Scientist: The target is the helix-hairpin-helix domain-containing protein from Usitatibacter palustris.

Target sequence: MDETPKELFMRTLKVEPSIAGELEAAGFTCLDEVAYVPQDELLEVANVPEAQLLELRRMARIYLLSAESGDSSGMPDV

Starting nanobody, numbered sequentially: QVQLVESGGGLVQAGDSLRLSCAASGRTSGLLAMAWFRQAPGKEREFVAAIYLRTGSTYYADSVRGRFTISKDNAKNTVNLRMNSLKSEDTAIYYCAARQRVRGYGRYDENAYDYWGQGTQVTVSS

Modelled complex:
Amino acid sequence: MDETPKELFMRTLKVEPSIAGELEAAGFTCLDEVAYVPQDELLEVANVPEAQLLELRRMARIYLLSAESGDSSGMPDV
Amino acid sequence: QVQLVESGGGLVQAGDSLRLSCAASGRTSGLLAMAWFRQAPGKEREFVAAIYLRTGSTYYADSVRGRFTISKDNAKNTVNLRMNSLKSEDTAIYYCAARQRVRGYGRYDENAYDYWGQGTQVTVSS
């Protein structure tokens, strides 16, 4: 694995370097952690609004599900 | 409130394979990841492998990559470490560990892990 956590978050979560840097500084190393750590720990990330952190969690979960299956055909938009 | 119990350790010859298992019980639904660490005599405990329980993503120390495989069995709440091509350098007490939180520590750091088993001895003779 050659990609740093900051680089990973910028690429997959489409966040600016400062927000990706805050995730890395808080010890997050992968999307699994963003997606599934307890919410209170996620919301302790400094200098990122709570609403944005919750959206990053949603994006991480969607990314992980699509990477696992790669197919959502037949489902209407929600 | 999570208990971890390792099994499968023993004495084997160099080149052999061995499979360790770690059974998790208690409040396991909140676990983020499980890992194996090992401690050789006179050395610091070191990271071996980790698996993230919701996704199956796996990570390995360089010294074991390609020889060891970590896996999970969701039906049994167990994590296994299949160790192939064992070397005398692999002799150690192997500990199962589990974490719920990041806590500012990366997955290689033993301080990242909230729960620990008692360890199981693996001895590789030449």

None of these binders has been made or assayed, so every structure and binding effect is a prediction.

Is the binder improved by p.Arg54Tyr, in CDR2?

Colleague: It appears not; predicted binding worsens. Both side chains rest against the target's Tyr36, so the contacts don't explain the loss. The starting design remains the parent sequence.

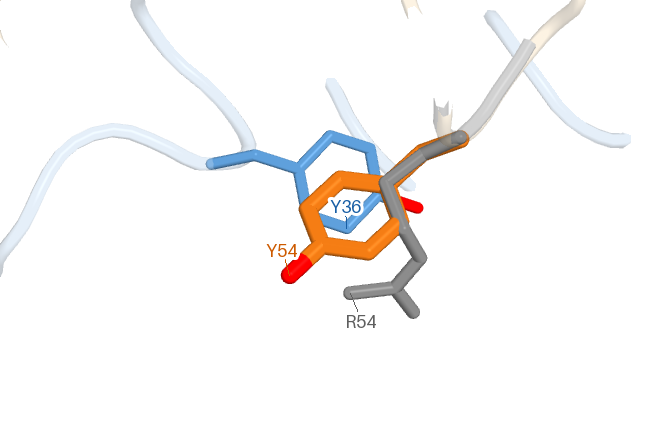
The p.Arg54Tyr change beside target Tyr36, with the old side chain gray, the new one orange and the target blue. The close-ups each come from a single predicted structure, whose polar contacts are dashed; the text follows the consensus of the predictions, so the two can differ.

Scientist: Is the CDR3 mutant p.Asp114Glu a stronger or weaker binder than the parent sequence?

Colleague: Neither; it is predicted to be about on par. Neither acid makes lasting contact with the target, so the extra length probably has nothing to act on. Asp114 stays.

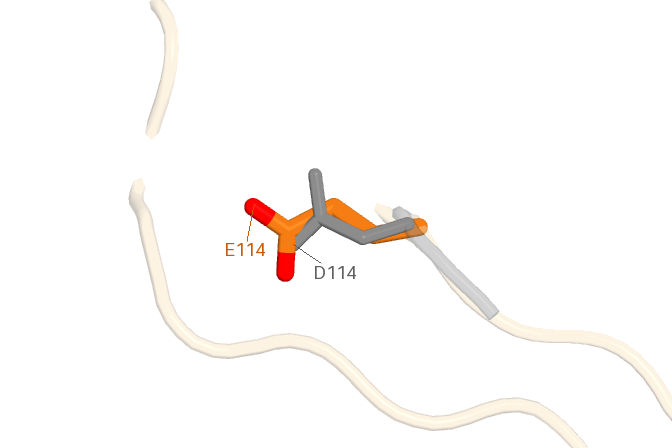
The p.Asp114Glu change, with no target residue near enough to draw.

Scientist: Which way does binding move with p.Tyr52Lys and p.Thr55Ile in CDR2, plus p.Arg107Gly in CDR3?

Colleague: Sharply downward, in the prediction. In the parent sequence, Tyr52 lies against target Cys30, Asp32 and Glu33 and hydrogen-bonds to Glu33, while Thr55 and Arg107 bond to target Asp32 and Thr29, respectively. The mutant cannot be placed reliably. Removing the ring and those bonding groups may be the cause, but no single change can be blamed.

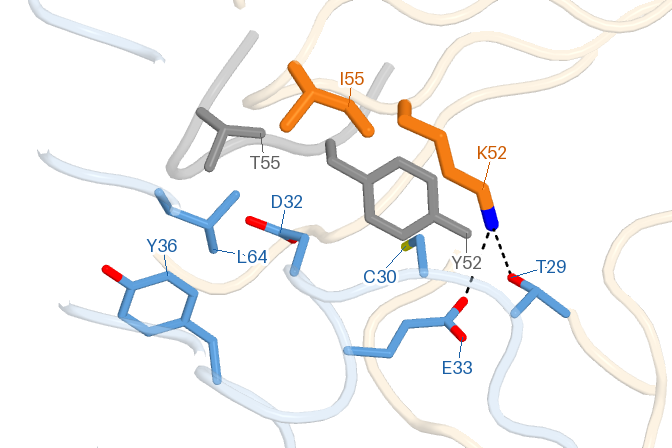
The p.Tyr52Lys and p.Thr55Ile changes near target Cys30, Asp32, Glu33 and Leu64.

Scientist: In the model, do p.Tyr52Asn, p.Arg54Ile and p.Ser57His together tighten or loosen the complex?

Colleague: They loosen the modelled complex greatly, leaving no trustworthy arrangement. These CDR2 changes replace the ring over target Cys30, Asp32 and Glu33, the arginine against target Tyr36, and the serine hydrogen-bonded to target Asp32. Asparagine covers less surface than tyrosine and histidine needs more room than serine, though their effects aren't separable here.

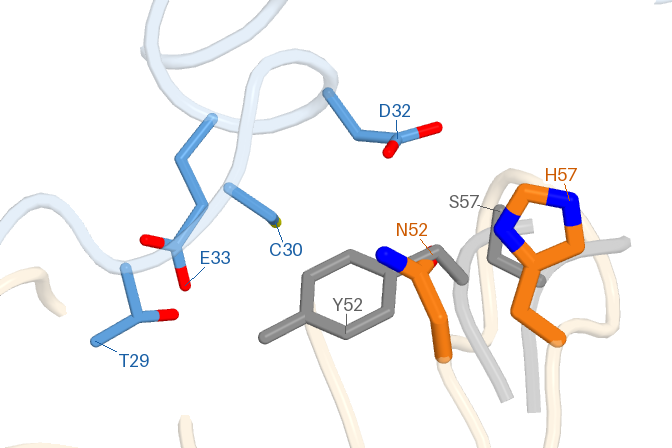
The p.Tyr52Asn and p.Ser57His changes with target Thr29, Cys30, Asp32 and Glu33.

Scientist: What does p.Gly106Ser, in CDR3, do to affinity?

Colleague: It raises predicted affinity, and this mutant becomes the parent sequence. Glycine and serine both only graze the target's Thr29, so no new contact accounts for the gain. Serine allows fewer backbone shapes and might steady the loop.

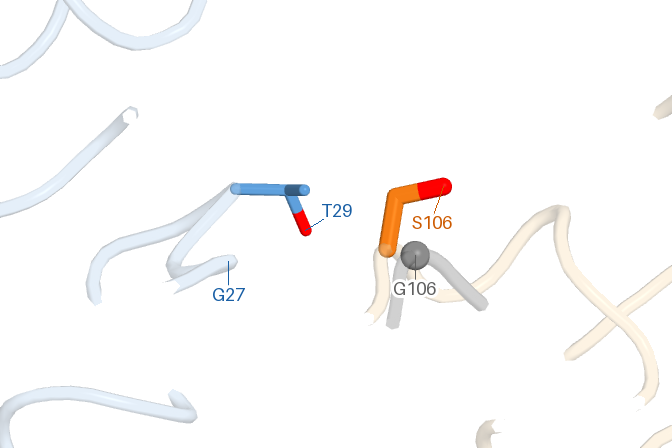
The p.Gly106Ser change near target Gly27 and Thr29.

Scientist: Is the binder improved by p.Val102Arg, also in CDR3?

Colleague: It appears not; predicted binding is far worse, with no dependable placement. The binder's Val102 nestles against target Gly27, Phe28 and Glu33, and its backbone hydrogen-bonds to target Glu41. Despite the nearby acids, a long, charged arginine probably fits poorly where a compact hydrophobic group sits.

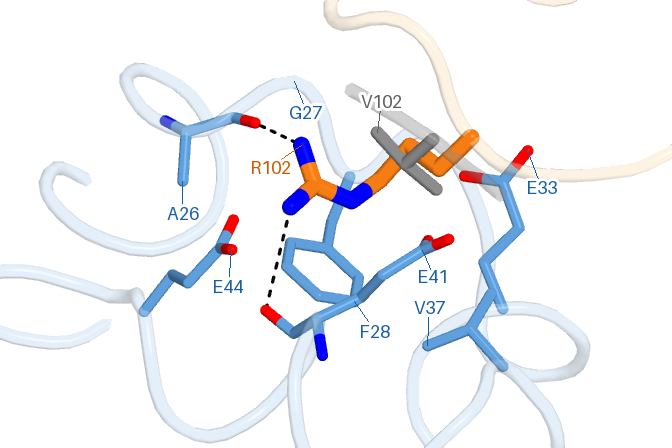
The p.Val102Arg change among target Gly27, Phe28, Glu33 and Glu41.

Scientist: Is the CDR1 mutant p.Leu32Phe stronger or weaker than the parent sequence?

Colleague: Much weaker, by prediction. The binder's Leu32 fits against target Glu33, Tyr36 and Val37, where a helix gives way to a loop. With phenylalanine, the binding geometry becomes uncertain. Both residues are hydrophobic, which suggests that the ring's size or shape is the trouble.

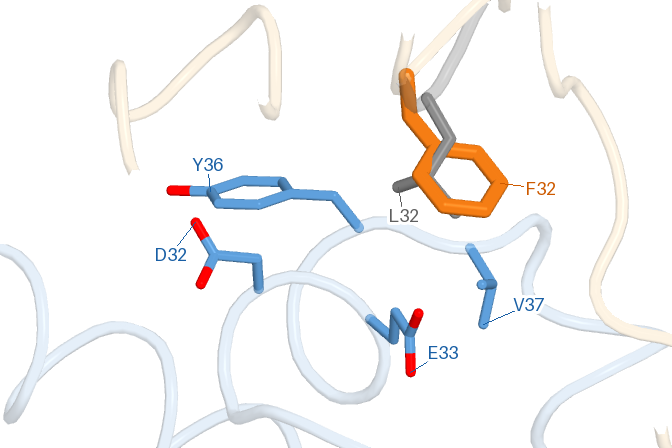
The p.Leu32Phe mutant laid onto the parent's pose, with target Asp32, Glu33, Tyr36 and Val37.

Scientist: In which direction do p.Thr55Asn, p.Tyr59Trp and p.Val102Ile take binding?

Colleague: Steeply downward in the model, which finds no convincing complex. In the parent's CDR2, Thr55 hydrogen-bonds to target Asp32 and touches target Leu64, while Tyr59 skims target Cys30 and Asp32. Val102 sits by target Phe28. Every replacement is larger, so crowding is plausible, but where it would arise is unresolved.

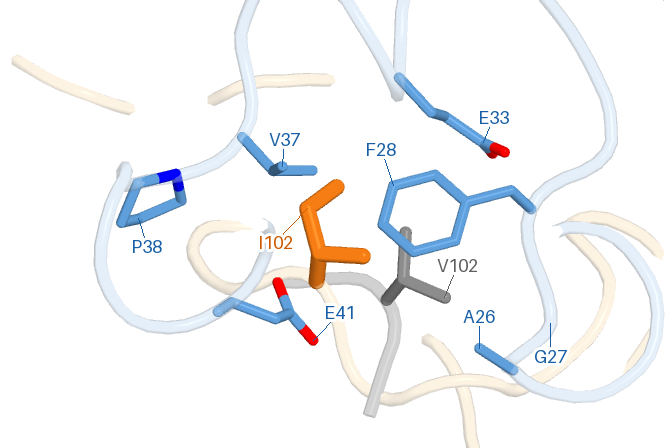
The p.Val102Ile change laid onto the parent's pose, near target Gly27, Phe28, Glu33 and Glu41.

Scientist: Do p.Ser57Ala, p.Arg99Trp and p.Ser106Thr tighten or loosen the complex?

Colleague: They loosen the computed complex severely, and its new contacts can't be trusted. Alanine lacks the hydroxyl that bonds to target Asp32, and tryptophan cannot replace the salt bridge from CDR3's Arg99 to target Glu33. The binder's Ser106 only brushes target Thr29. Leaving those acids without these partners is a reasonable explanation, though no change is isolated.

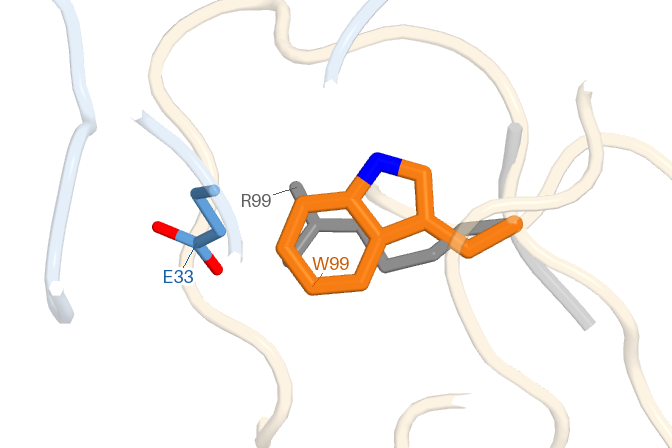
The p.Arg99Trp change beside target Glu33.

Scientist: What do p.Tyr52Phe, p.Arg54Trp and p.Arg103His do to affinity?

Colleague: They lower predicted affinity. Phe52 keeps the ring's packing but loses the hydrogen bond to target Glu33. Trp54 still meets target Tyr36, and His103 in CDR3 retains the backbone bond to target Glu41. Elsewhere, binder Thr55 reaches target Tyr36 and binder Tyr59 bonds to target Asp32, while binder Leu32 leaves Glu33. The missing hydroxyl may contribute, but so may the other changes.

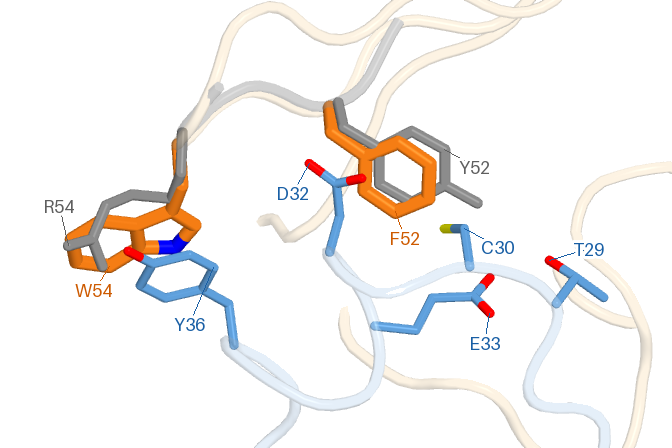
The p.Tyr52Phe and p.Arg54Trp changes with target Cys30, Asp32, Glu33 and Tyr36.

Scientist: Is the binder improved by p.Arg107Leu?

Colleague: It appears not; predicted binding is about the same, so Arg107 stays. Arginine hydrogen-bonds to target Thr29 and touches target Cys30, whereas leucine leans on Thr29 and bonds to it through the backbone. Binder Tyr108 also reaches Thr29, but binder Asp62 approaches the like-charged target Asp2, and binder Leu32 loses target Glu33. These gains and losses may cancel.

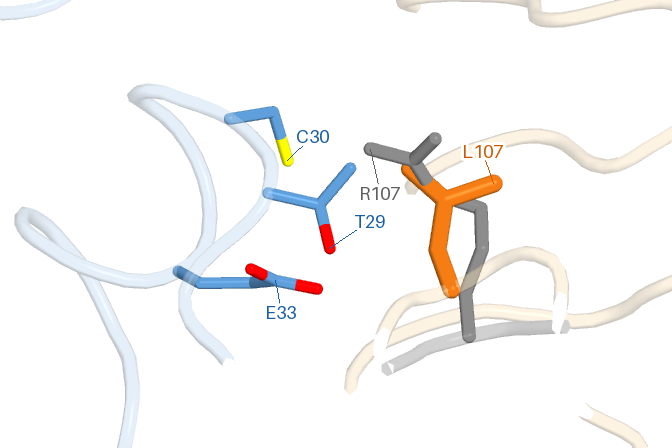
The p.Arg107Leu change near target Thr29, Cys30 and Glu33.

Scientist: Is the mutant with p.Ser57Asn, p.Tyr59Phe and p.Gln100Arg stronger or weaker than the parent sequence?

Colleague: Far stronger, by prediction, and all three changes enter the parent sequence. Asn57 keeps the hydrogen bond to target Asp32 and adds packing there, which binder Thr55 gives up. Phe59 settles against target Cys30, which tyrosine only skimmed. Arg100 in CDR3, like glutamine, hardly reaches target Pro38. A closer CDR2 fit and more positive charge near an acidic surface could both help, but the credit belongs to the set.

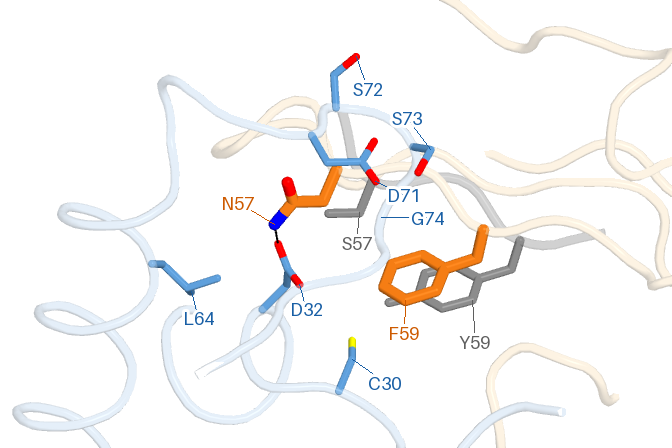
The p.Ser57Asn and p.Tyr59Phe changes with target residues including Cys30, Asp32 and Leu64.

Scientist: Which way does binding move with p.Arg54Tyr, p.Arg103Lys and p.Gly104Lys?

Colleague: Neither way appreciably, in the model, so the parent sequence stands. Tyr54 still rests on target Tyr36, and Lys103 keeps the bond to target Glu41, as suits a backbone contact. In CDR3, Lys104 trades glycine's backbone hydrogen bond with target Ala26 for packing against it. The contacts don't show why p.Arg54Tyr, unfavorable alone earlier, is tolerated in this company.

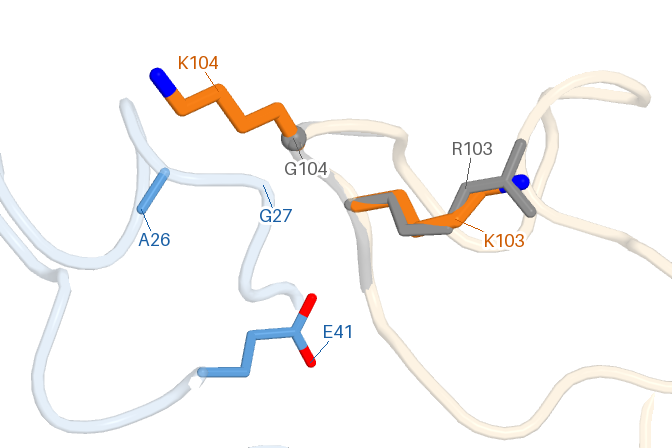
The p.Gly104Lys and p.Arg103Lys changes with target Ala26, Gly27 and Glu41.

Scientist: Does p.Arg107Lys tighten or loosen the complex?

Colleague: It tightens the modelled complex, and Lys107 joins the parent sequence. Both residues hydrogen-bond to the backbone and side chain of target Thr29, so the contacts leave the gain unexplained. Lysine's smaller charged tip may sit more easily against that loop.

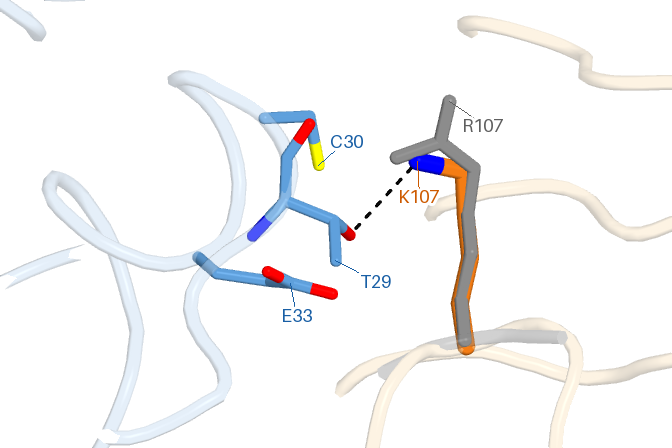
The p.Arg107Lys change near target Thr29, Cys30 and Glu33.

Scientist: What do p.Leu32Trp, p.Tyr52Phe and p.Phe59Leu do to affinity?

Colleague: They lower predicted affinity drastically, and no reliable binding arrangement emerges. Tryptophan adds bulk where leucine meets target Tyr36 and Val37, Phe52 lacks the hydroxyl for target Glu33, and Leu59 removes the ring against target Cys30. The earlier phenylalanine result makes binder position 32 a suspect, without clearing the others.

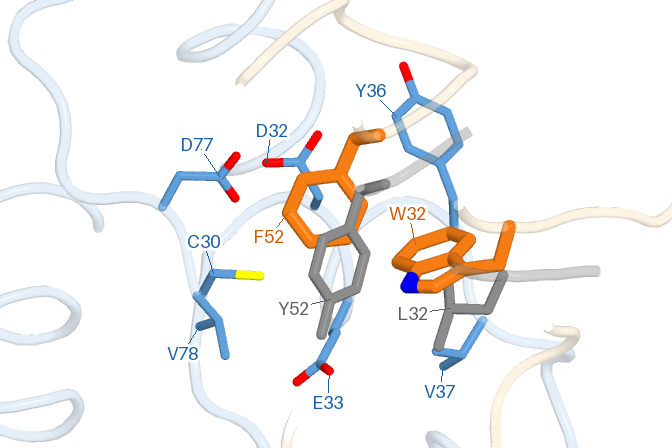
The p.Leu32Trp and p.Tyr52Phe changes near target Cys30, Glu33, Tyr36 and Val37.

Scientist: Is the binder improved by p.Gly104Leu?

Colleague: It appears not; computed binding worsens. Leucine keeps the backbone-to-backbone hydrogen bond with target Ala26 and even adds packing there, so the contacts don't account for the decline. Perhaps the loop prefers a shape that glycine adopts more easily.

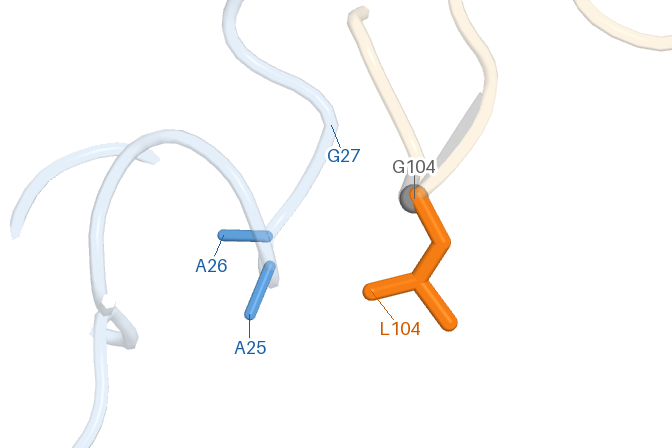
The p.Gly104Leu change beside target Ala25, Ala26 and Gly27.

Scientist: Is the p.Arg54Ser mutant stronger or weaker than the parent sequence?

Colleague: Neither; its predicted binding is comparable, and Arg54 stays. Even the small serine touches target Tyr36, suggesting that this contact needs neither arginine's length nor its charge.

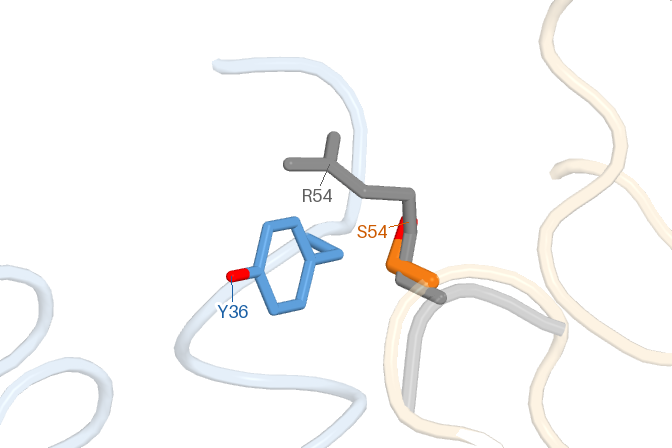
The p.Arg54Ser change beside target Tyr36.

Scientist: In which direction does p.Gly104Pro take binding?

Colleague: Far downward, in the prediction. The backbone bond with target Ala26 disappears, and proline only grazes target Ala26 and Gly27. Binder Arg101 loses its salt bridge to target Asp40 and its packing on target Pro38, while target Val37 passes from binder Leu32 to Val102. The Lys104 mutant also lacked the Ala26 bond yet held steady, so wider distortion by proline's rigid ring seems the likelier cause.

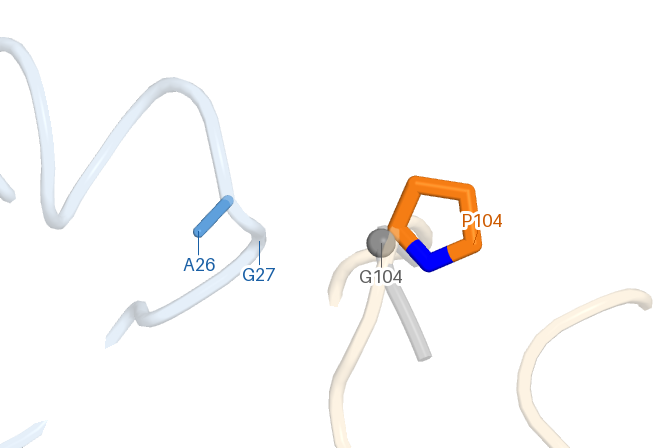
The p.Gly104Pro change beside target Ala26 and Gly27.

Scientist: Which design comes out best overall?

Colleague: The one carrying p.Ser57Asn, p.Tyr59Phe, p.Gln100Arg, p.Gly106Ser and p.Arg107Lys. It is predicted to bind far better than the starting nanobody, with a confidently modelled interface.

Final sequence: QVQLVESGGGLVQAGDSLRLSCAASGRTSGLLAMAWFRQAPGKEREFVAAIYLRTGNTFYADSVRGRFTISKDNAKNTVNLRMNSLKSEDTAIYYCAARRRVRGYSKYDENAYDYWGQGTQVTVSS

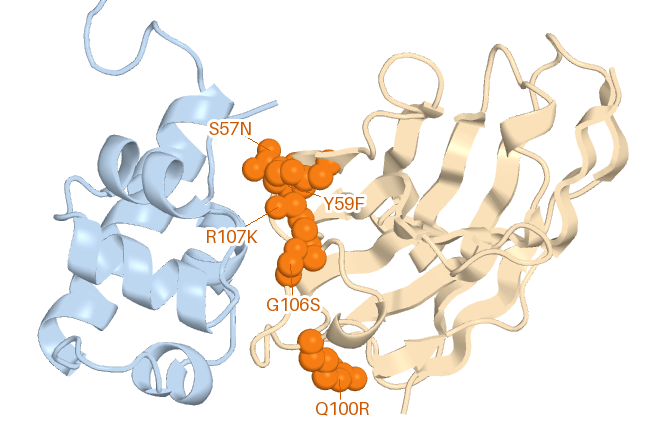
The whole final complex, with the target pale blue, the binder pale orange and side chains that differ from the start as orange spheres.

Scientist: What does this target want from a binder?

Colleague: The predictions favor polar partners for the acids on its helices. Binder Thr55 and Asn57 hydrogen-bond to target Asp32, and the hydroxyl of Tyr52 to target Glu33. Binder Arg99 and Arg101 form salt bridges with target Glu33 and Asp40, while the backbone at binder positions 102 and 103 holds target Glu41.

Around those bonds, they favor closely fitted packing: binder Leu32 against target Tyr36 and Val37, Val102 against target Gly27 and Phe28, and rings at 52 and 59 against target Cys30. Phe59 is supported only together with Asn57 and Arg100. In CDR3, they prefer glycine at 104, serine at 106 and lysine at 107, facing target Thr29. The binder's positions 54 and 114 tolerate serine and glutamate, respectively, without gain.

They argue against an aromatic ring at binder position 32, arginine at 102, and leucine or especially proline at 104. Replacing Tyr52 also looks risky, though that evidence comes only from combined changes.